A nanobody against a HicB family antitoxin

The surface our binder covers has a short strand at its centre, a glycine-rich turn leading into that strand, a helix on one side and an exposed loop on the other. Acidic side chains are scattered among hydrophobic ones. It belongs to a bacterial HicB family antitoxin from a type II toxin-antitoxin system.

Here is the target sequence: MKVTSYFEGTYPNITRWLTHGWIEIGEDEYSESFIRALDEGGMVWEGESSYKTIDQALQDLEAGLEAIIEDFGI

And here is the starting nanobody: EVQLVESGGGLVQPGGSLRLSCAASGVTSSFYTVGWFRQAPGKGREFVATHQVYGDSTRTNYADSVKGRFTISRDNAGNSVYLQMNSLRAEDTAVYYCLFRTWKRGSGGIVDYYWGQGTQVTVSS

Numbering runs sequentially along each chain, without an antibody scheme, and substitutions are always in the binder. All the structures are computed, as is every verdict on whether binding strengthens, weakens or holds.

At the start, CDR3 makes most of the contacts. Its R101 forms a salt bridge with target D39 and hydrogen bonds to the backbone of target G41 and G42. Binder G109 and V111 pair their backbones with the target strand at E46 and V44, while binder I110 and Y113 reach the helix. In CDR2, Y54 rests against target Y30. Each step is compared with the working design, meaning the best so far.

We begin with G to R at position 106 and V to M at position 111. This variant's affinity probably stays level with the working design. The new arginine uses its backbone to bond to target W45 and E46. The methionine reaches target F72, but gives up valine's backbone pairing with target V44. The pose shifts, and binder R105 loses its salt bridge to target E32. Gains and losses seem to cancel, so we keep the starting design.

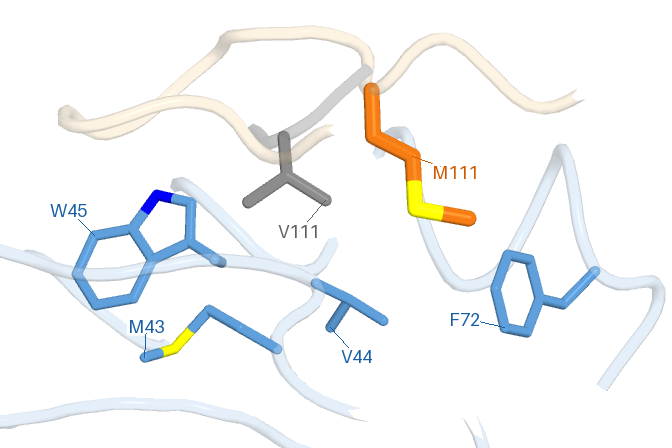
V to M at position 111 beside target M43, V44, W45 and F72, with the old side chain gray, the new one orange and target residues blue. Here and below, any dashes link polar atoms that lie close in one sampled model; a bond that most other predictions lack is treated as absent in the text.

Next come Y to R at position 54 and G to M at position 109. Carrying these, the binder is predicted to attach less firmly. No reliable pose emerges, so we can only reason from what is removed: an aromatic ring against target Y30, and a flexible glycine paired with target E46. Either loss could matter.

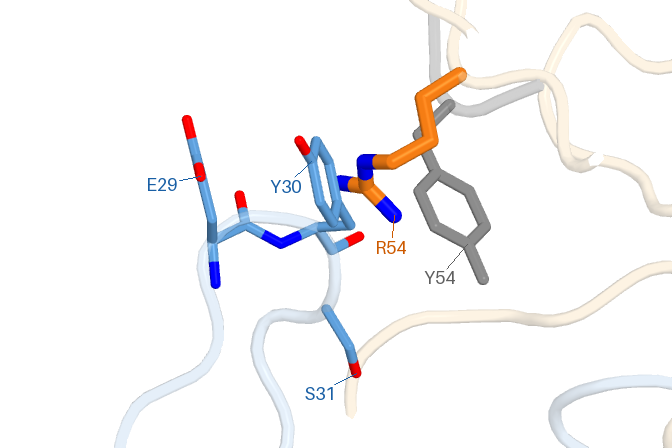
Y to R at position 54, laid onto the earlier pose, near target E29, Y30 and S31.

Step three makes R to K at position 101 and Y to F at position 113. Following these substitutions, the binder is expected to bind far less tightly, and its placement becomes uncertain. Both look conservative. Yet lysine lacks arginine's flat guanidinium group, which can donate hydrogen bonds in several directions around the target turn, and phenylalanine lacks the hydroxyl that reaches target D71.

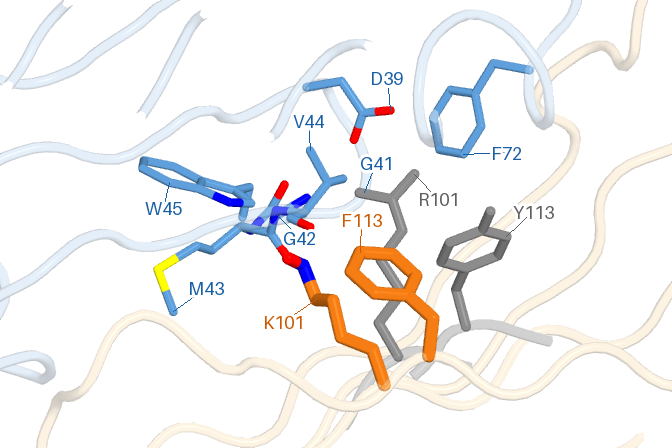
R to K at position 101 and Y to F at position 113, with target D39, G41, G42 and F72.

Now take R to A at position 101, G to S at position 108 and V to L at position 111. The set is likely a setback for binding. Alanine cannot supply the salt bridge to target D39, which makes it a natural suspect, but with no dependable pose and three substitutions together we cannot assign blame.

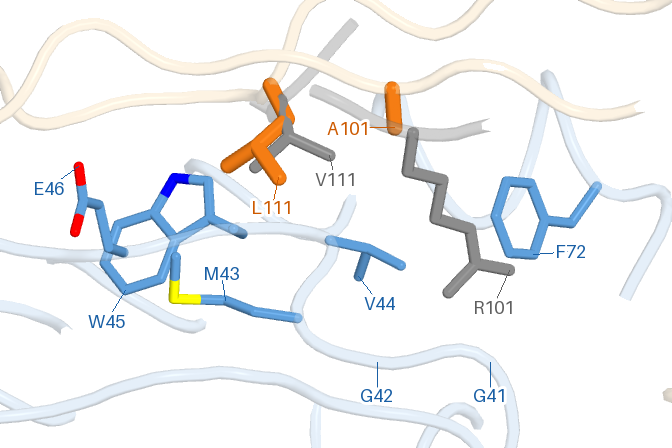
V to L at position 111 and R to A at position 101, with target G41 through E46 and F72.

Step five combines R to H at position 101, R to Y at position 105 and Y to N at position 113. The variant's affinity probably sinks far below the working design, and the complex is not convincingly modelled. The arginines that pair with target D39 and E32 are gone, as is the ring against target F72. Removing positive charge plausibly costs a lot on such an acidic surface.

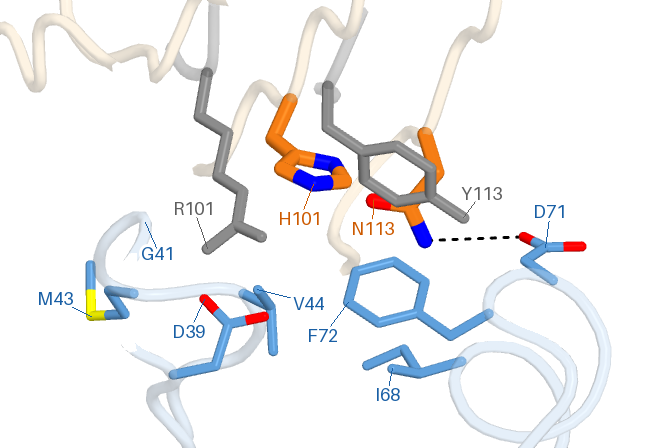
R to H at position 101 and Y to N at position 113, with target D39, G41, D71 and F72.

Then we have G to S at position 108 and I to P at position 110. With this pair, the binder should attach more firmly, by prediction. The pose shifts. Position 108 leaves target E46 and grazes the helix around target G64, while proline lies against target D71, where isoleucine had met I68. Binder T33 and Q52 gain contacts with the target turn, though binder R105 lets go of target E32. Proline restricts the backbone and may favor this arrangement, but neither substitution is tested alone.

Both enter the working design. In its new pose, binder K104 pairs with the target strand, binder R105 forms a salt bridge with target E46, and binder V111 sits against target I68 and F72.

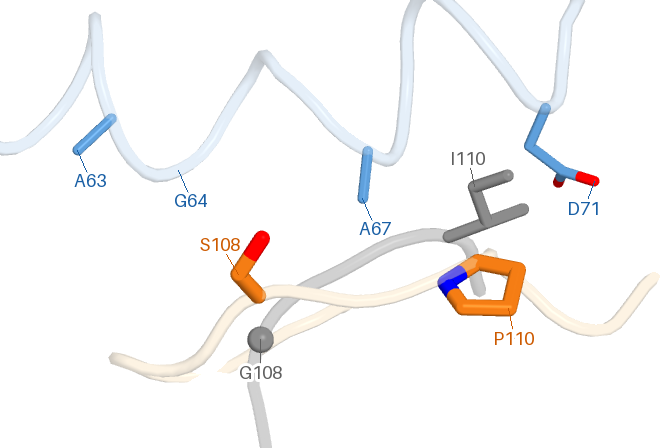
I to P at position 110 and G to S at position 108, with the old binder laid onto the new pose, near target A63, G64, A67 and D71.

Step seven brings G to Y at position 109 and V to Q at position 111. After these, the binder is predicted to bind far less tightly. Tyrosine finds no lasting partner, and glutamine abandons valine's contacts with target I68, D71 and F72. Binder K104 also loses its backbone bond to target V44. A polar amide seems a poor match for the hydrophobic patch, and the tyrosine may disturb the loop as well.

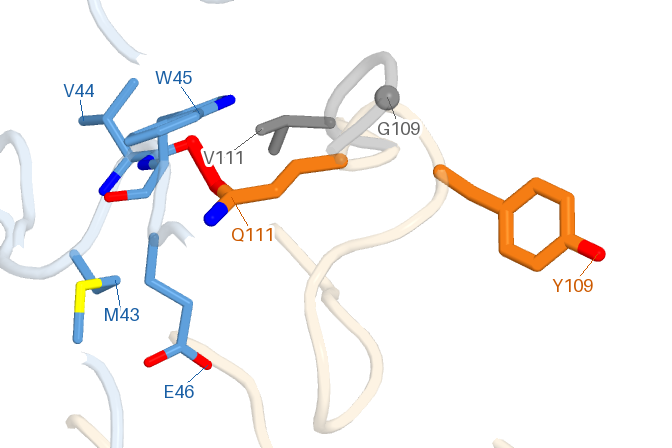
V to Q at position 111 and G to Y at position 109, with the old binder laid onto the new pose, near target M43 through E46.

Consider now Y to F at position 54, S to M at position 108 and V to H at position 111. Together they are likely a step down in affinity. Phenylalanine keeps target Y30 and M43 but loses S31, and methionine makes no stable contact. Histidine still touches target I68 and bonds to the V44 backbone, but no longer engages D71 or F72. Again, weaker contact with the helix may be part of the cost.

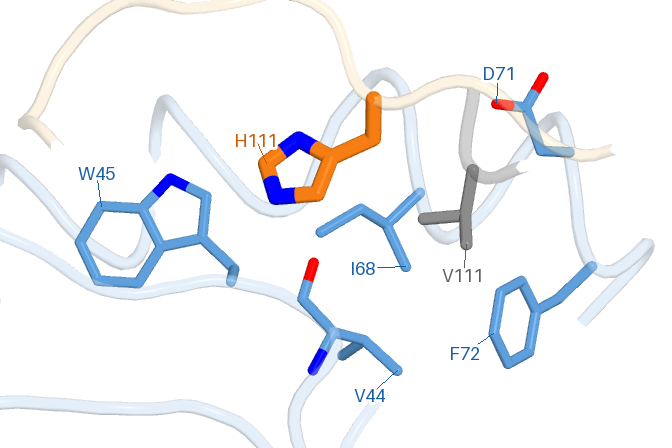
V to H at position 111, with target V44, W45, I68, D71 and F72.

Step nine is R to L at position 59, R to K at position 101 and R to Y at position 105. This variant's affinity probably falls well below the working design, and no trustworthy pose is found. The three arginines form salt bridges with target D28, D39 and E46 respectively. Only the lysine retains a charge, so the likely explanation is a broad loss of electrostatic pairing.

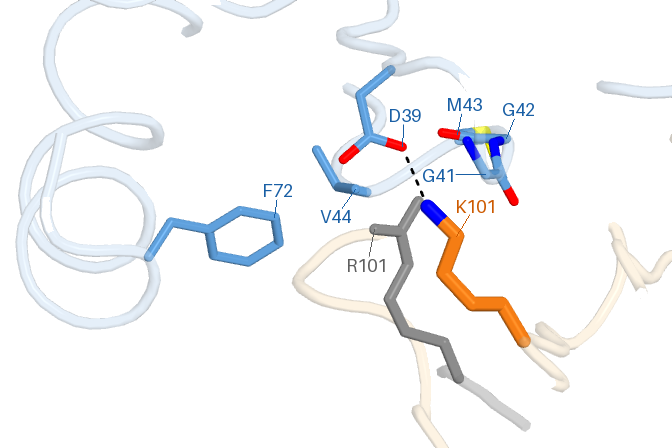
R to K at position 101, with target D39 and G41 through V44.

Next is a single substitution, K to Y at position 104. Carrying it, the binder is expected to attach less firmly. Tyrosine preserves the backbone bonds to target V44 and E46 and the contact with W45, while binder P110 slips away from target D71. That slip or the lost charge might contribute, but the contacts offer little explanation.

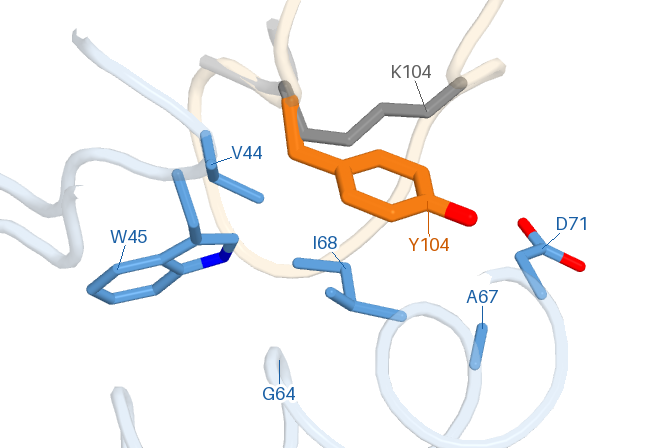
K to Y at position 104, with target V44, W45, I68 and D71.

Step eleven joins T to G at position 102, K to T at position 104 and G to Y at position 109. Following these, predicted binding is much weaker, with no well-defined pose. Positions 102 and 109 only brush the target, whereas 104 pairs with its strand. Moving a glycine from one part of CDR3 to another could change the loop's shape, though we cannot separate the effects.

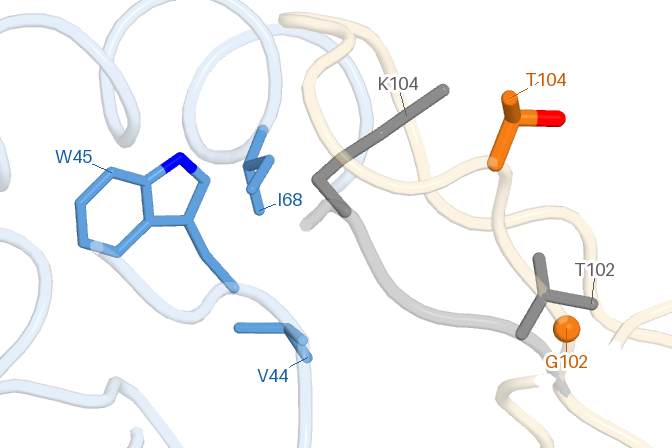
K to T at position 104 and T to G at position 102, laid onto the earlier pose, near target V44, W45 and I68.

Over in CDR1, we try T to S at position 33. This is likely a wash for binding. Serine keeps the hydroxyl and its hydrogen bond to the backbone of target G41, but loses threonine's close packing there. As the pose shifts, binder T50 and Q52 pick up contacts with the turn and binder F37 drops away. The methyl group appears dispensable, and the working design stays as it is.

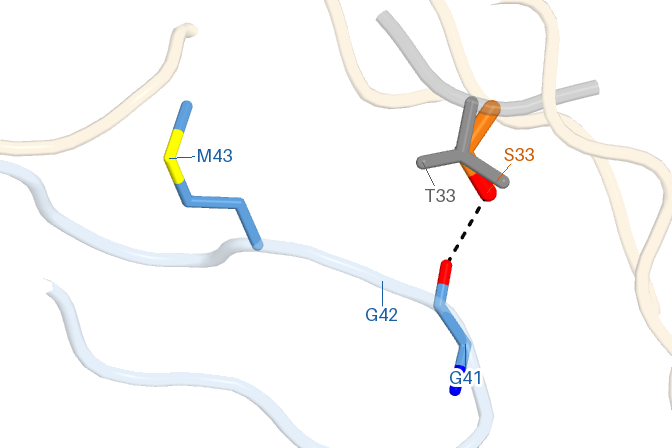
T to S at position 33, with target G41, G42 and M43.

Step thirteen is G to E at position 109, alone. The variant's affinity probably drops below the working design. Glycine sits lightly by target A67 and I68, and glutamate gains no consistent contact. Binder R105 recovers target E32, but binder K104 loses its hold on target V44 and W45. This suggests that a side chain here unsettles the loop's pairing with the strand.

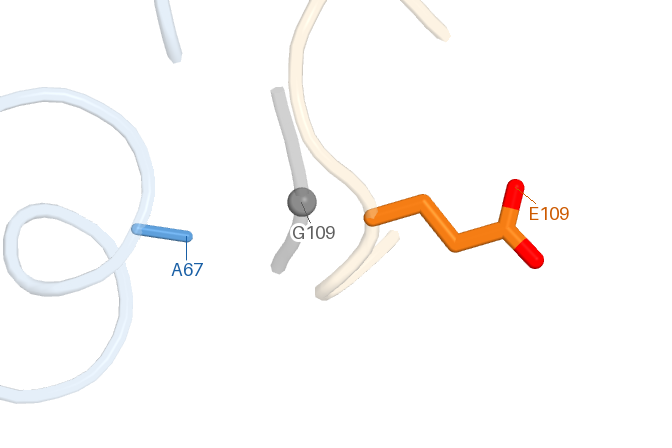
G to E at position 109, near target A67.

Now R to P at position 101. With proline there, the binder is predicted to attach far less firmly, and it cannot be placed with confidence. Proline offers neither a charge for target D39 nor hydrogen bond donors for target G41 and G42. This isolates the position, although proline may also distort the backbone.

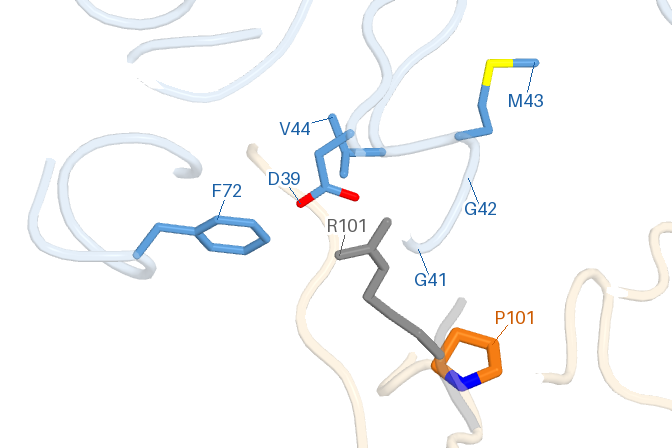
R to P at position 101, laid onto the earlier pose, with target D39, G41 and G42.

Step fifteen combines K to Y at position 104, D to P at position 112 and Y to R at position 113. Following these, the binder is expected to bind more tightly. In the shifted pose Y113 only skims target D71 and F72; arginine now forms a salt bridge with the first and lies against the second. Y104 keeps the strand pairing and touches target I68. Position 112 makes no lasting contact either way, though proline removes a negative charge and may stiffen the loop. Since the tyrosine alone fared worse, the gain presumably needs one or both of its companions. All three join the working design.

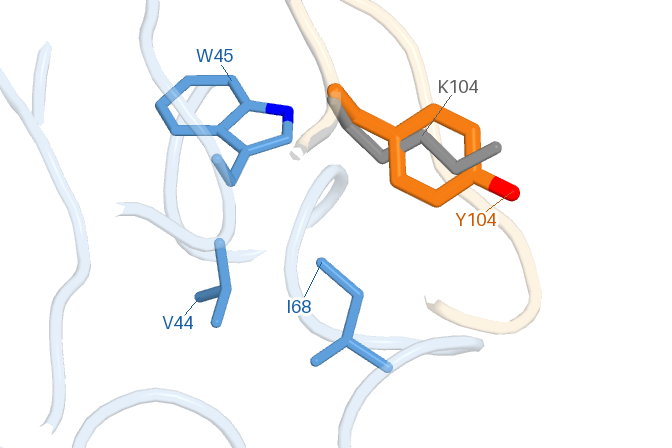
K to Y at position 104, with target V44, W45 and I68.

We then make G to V at position 109. It is likely a large setback for binding. Valine merely brushes target I68, while binder S108 loses its hydrogen bond to the backbone of target G64 and binder V111 loses its bond to target D71. With side chains of such different chemistry all faring badly here, the loop probably needs glycine's small size or backbone freedom.

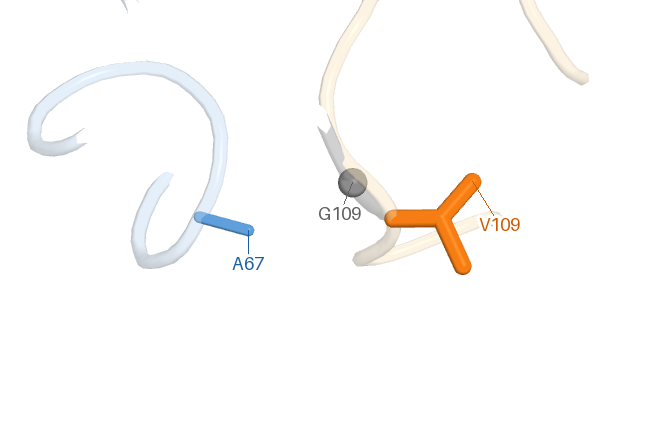
G to V at position 109, near target A67.

Step seventeen makes T to D at position 58, Y to F at position 104 and R to K at position 113. This variant's affinity probably slips below the working design. Position 58 remains at the fringe of target Y30, and phenylalanine reproduces tyrosine's contacts. Lysine keeps the salt bridge to target D71 but loses F72. That may be the cost, as may the added negative charge near an acidic target.

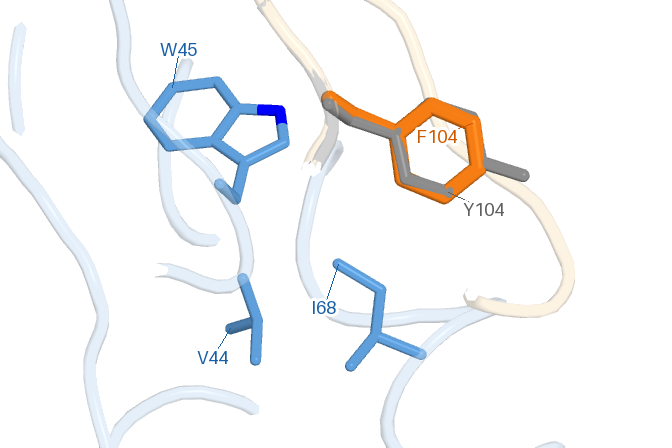
Y to F at position 104, with target V44, W45 and I68.

Next, S to G at position 107. Carrying glycine, the binder is predicted to attach more firmly. Both residues make the same backbone hydrogen bond to target W45, so the contacts do not explain the gain. Perhaps glycine lets the loop turn with less strain. We carry it forward.

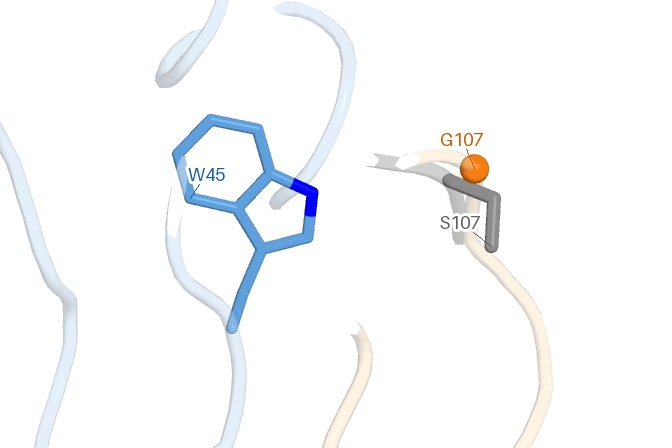
S to G at position 107, beside target W45.

Step nineteen pairs G to S at position 107 with Y in place of R at position 113. With both starting residues restored, the binder is expected to bind far less tightly, and the pose becomes unreliable. We already know serine is the less favored residue at 107, and tyrosine cannot form the salt bridge to target D71, so both may contribute.

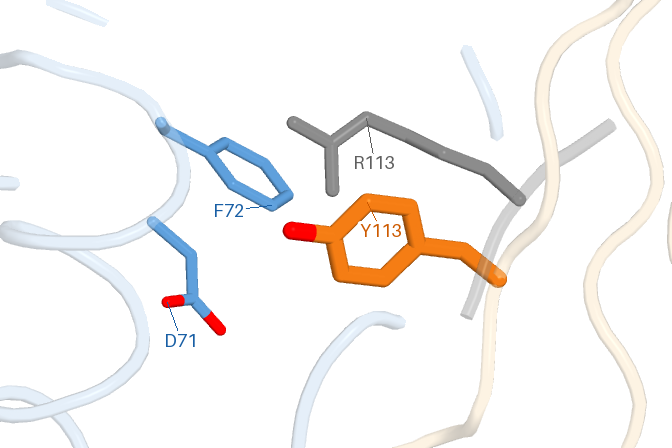
R to Y at position 113, with target D71 and F72.

The best design is therefore the one from step eighteen, carrying Y104, G107, S108, P110, P112 and R113. It is predicted to bind far better than the start, with moderate confidence in the modelled interface.

Its sequence is: EVQLVESGGGLVQPGGSLRLSCAASGVTSSFYTVGWFRQAPGKGREFVATHQVYGDSTRTNYADSVKGRFTISRDNAGNSVYLQMNSLRAEDTAVYYCLFRTWYRGGSGPVPRYWGQGTQVTVSS

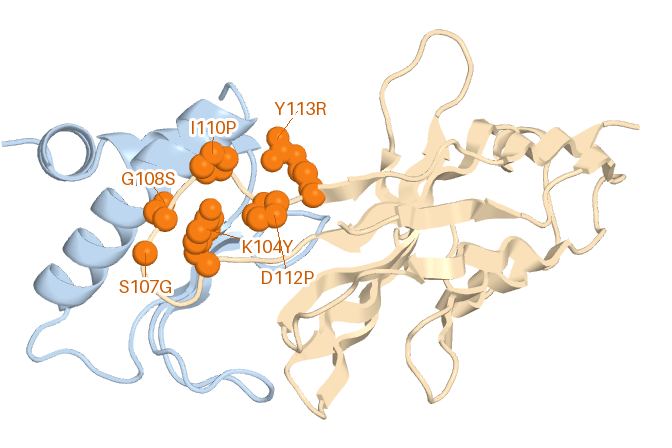
The whole final complex, with the target pale blue, the binder pale orange and side chains that differ from the start as orange spheres.

So what does this target want? The predictions favor arginine at binder position 101, meeting target D39 and the backbone of the turn; every variant replacing it fares worse. They favor arginine at 113 too, where it serves both target D71 and F72. Binder R59 and R105 pair with target E24 and E46 in the final model, although neither is tested alone.

Along the target strand, the favored design uses backbone hydrogen bonds from binder positions 104, 106 and 107, with W103 lying over target M43 and V44. Against the helix it places a compact hydrophobic valine at 111, with serine at 108 and proline at 110 favored as a pair. An aromatic ring at 54 covers target Y30, and either threonine or serine at 33 can bond to target G41.

Finally, the predictions favor glycine at 107 and 109. They argue against bulk at 109, polar replacements at 111 and stripping away the arginines, and they caution that a substitution such as tyrosine at 104 can fare differently depending on what changes with it.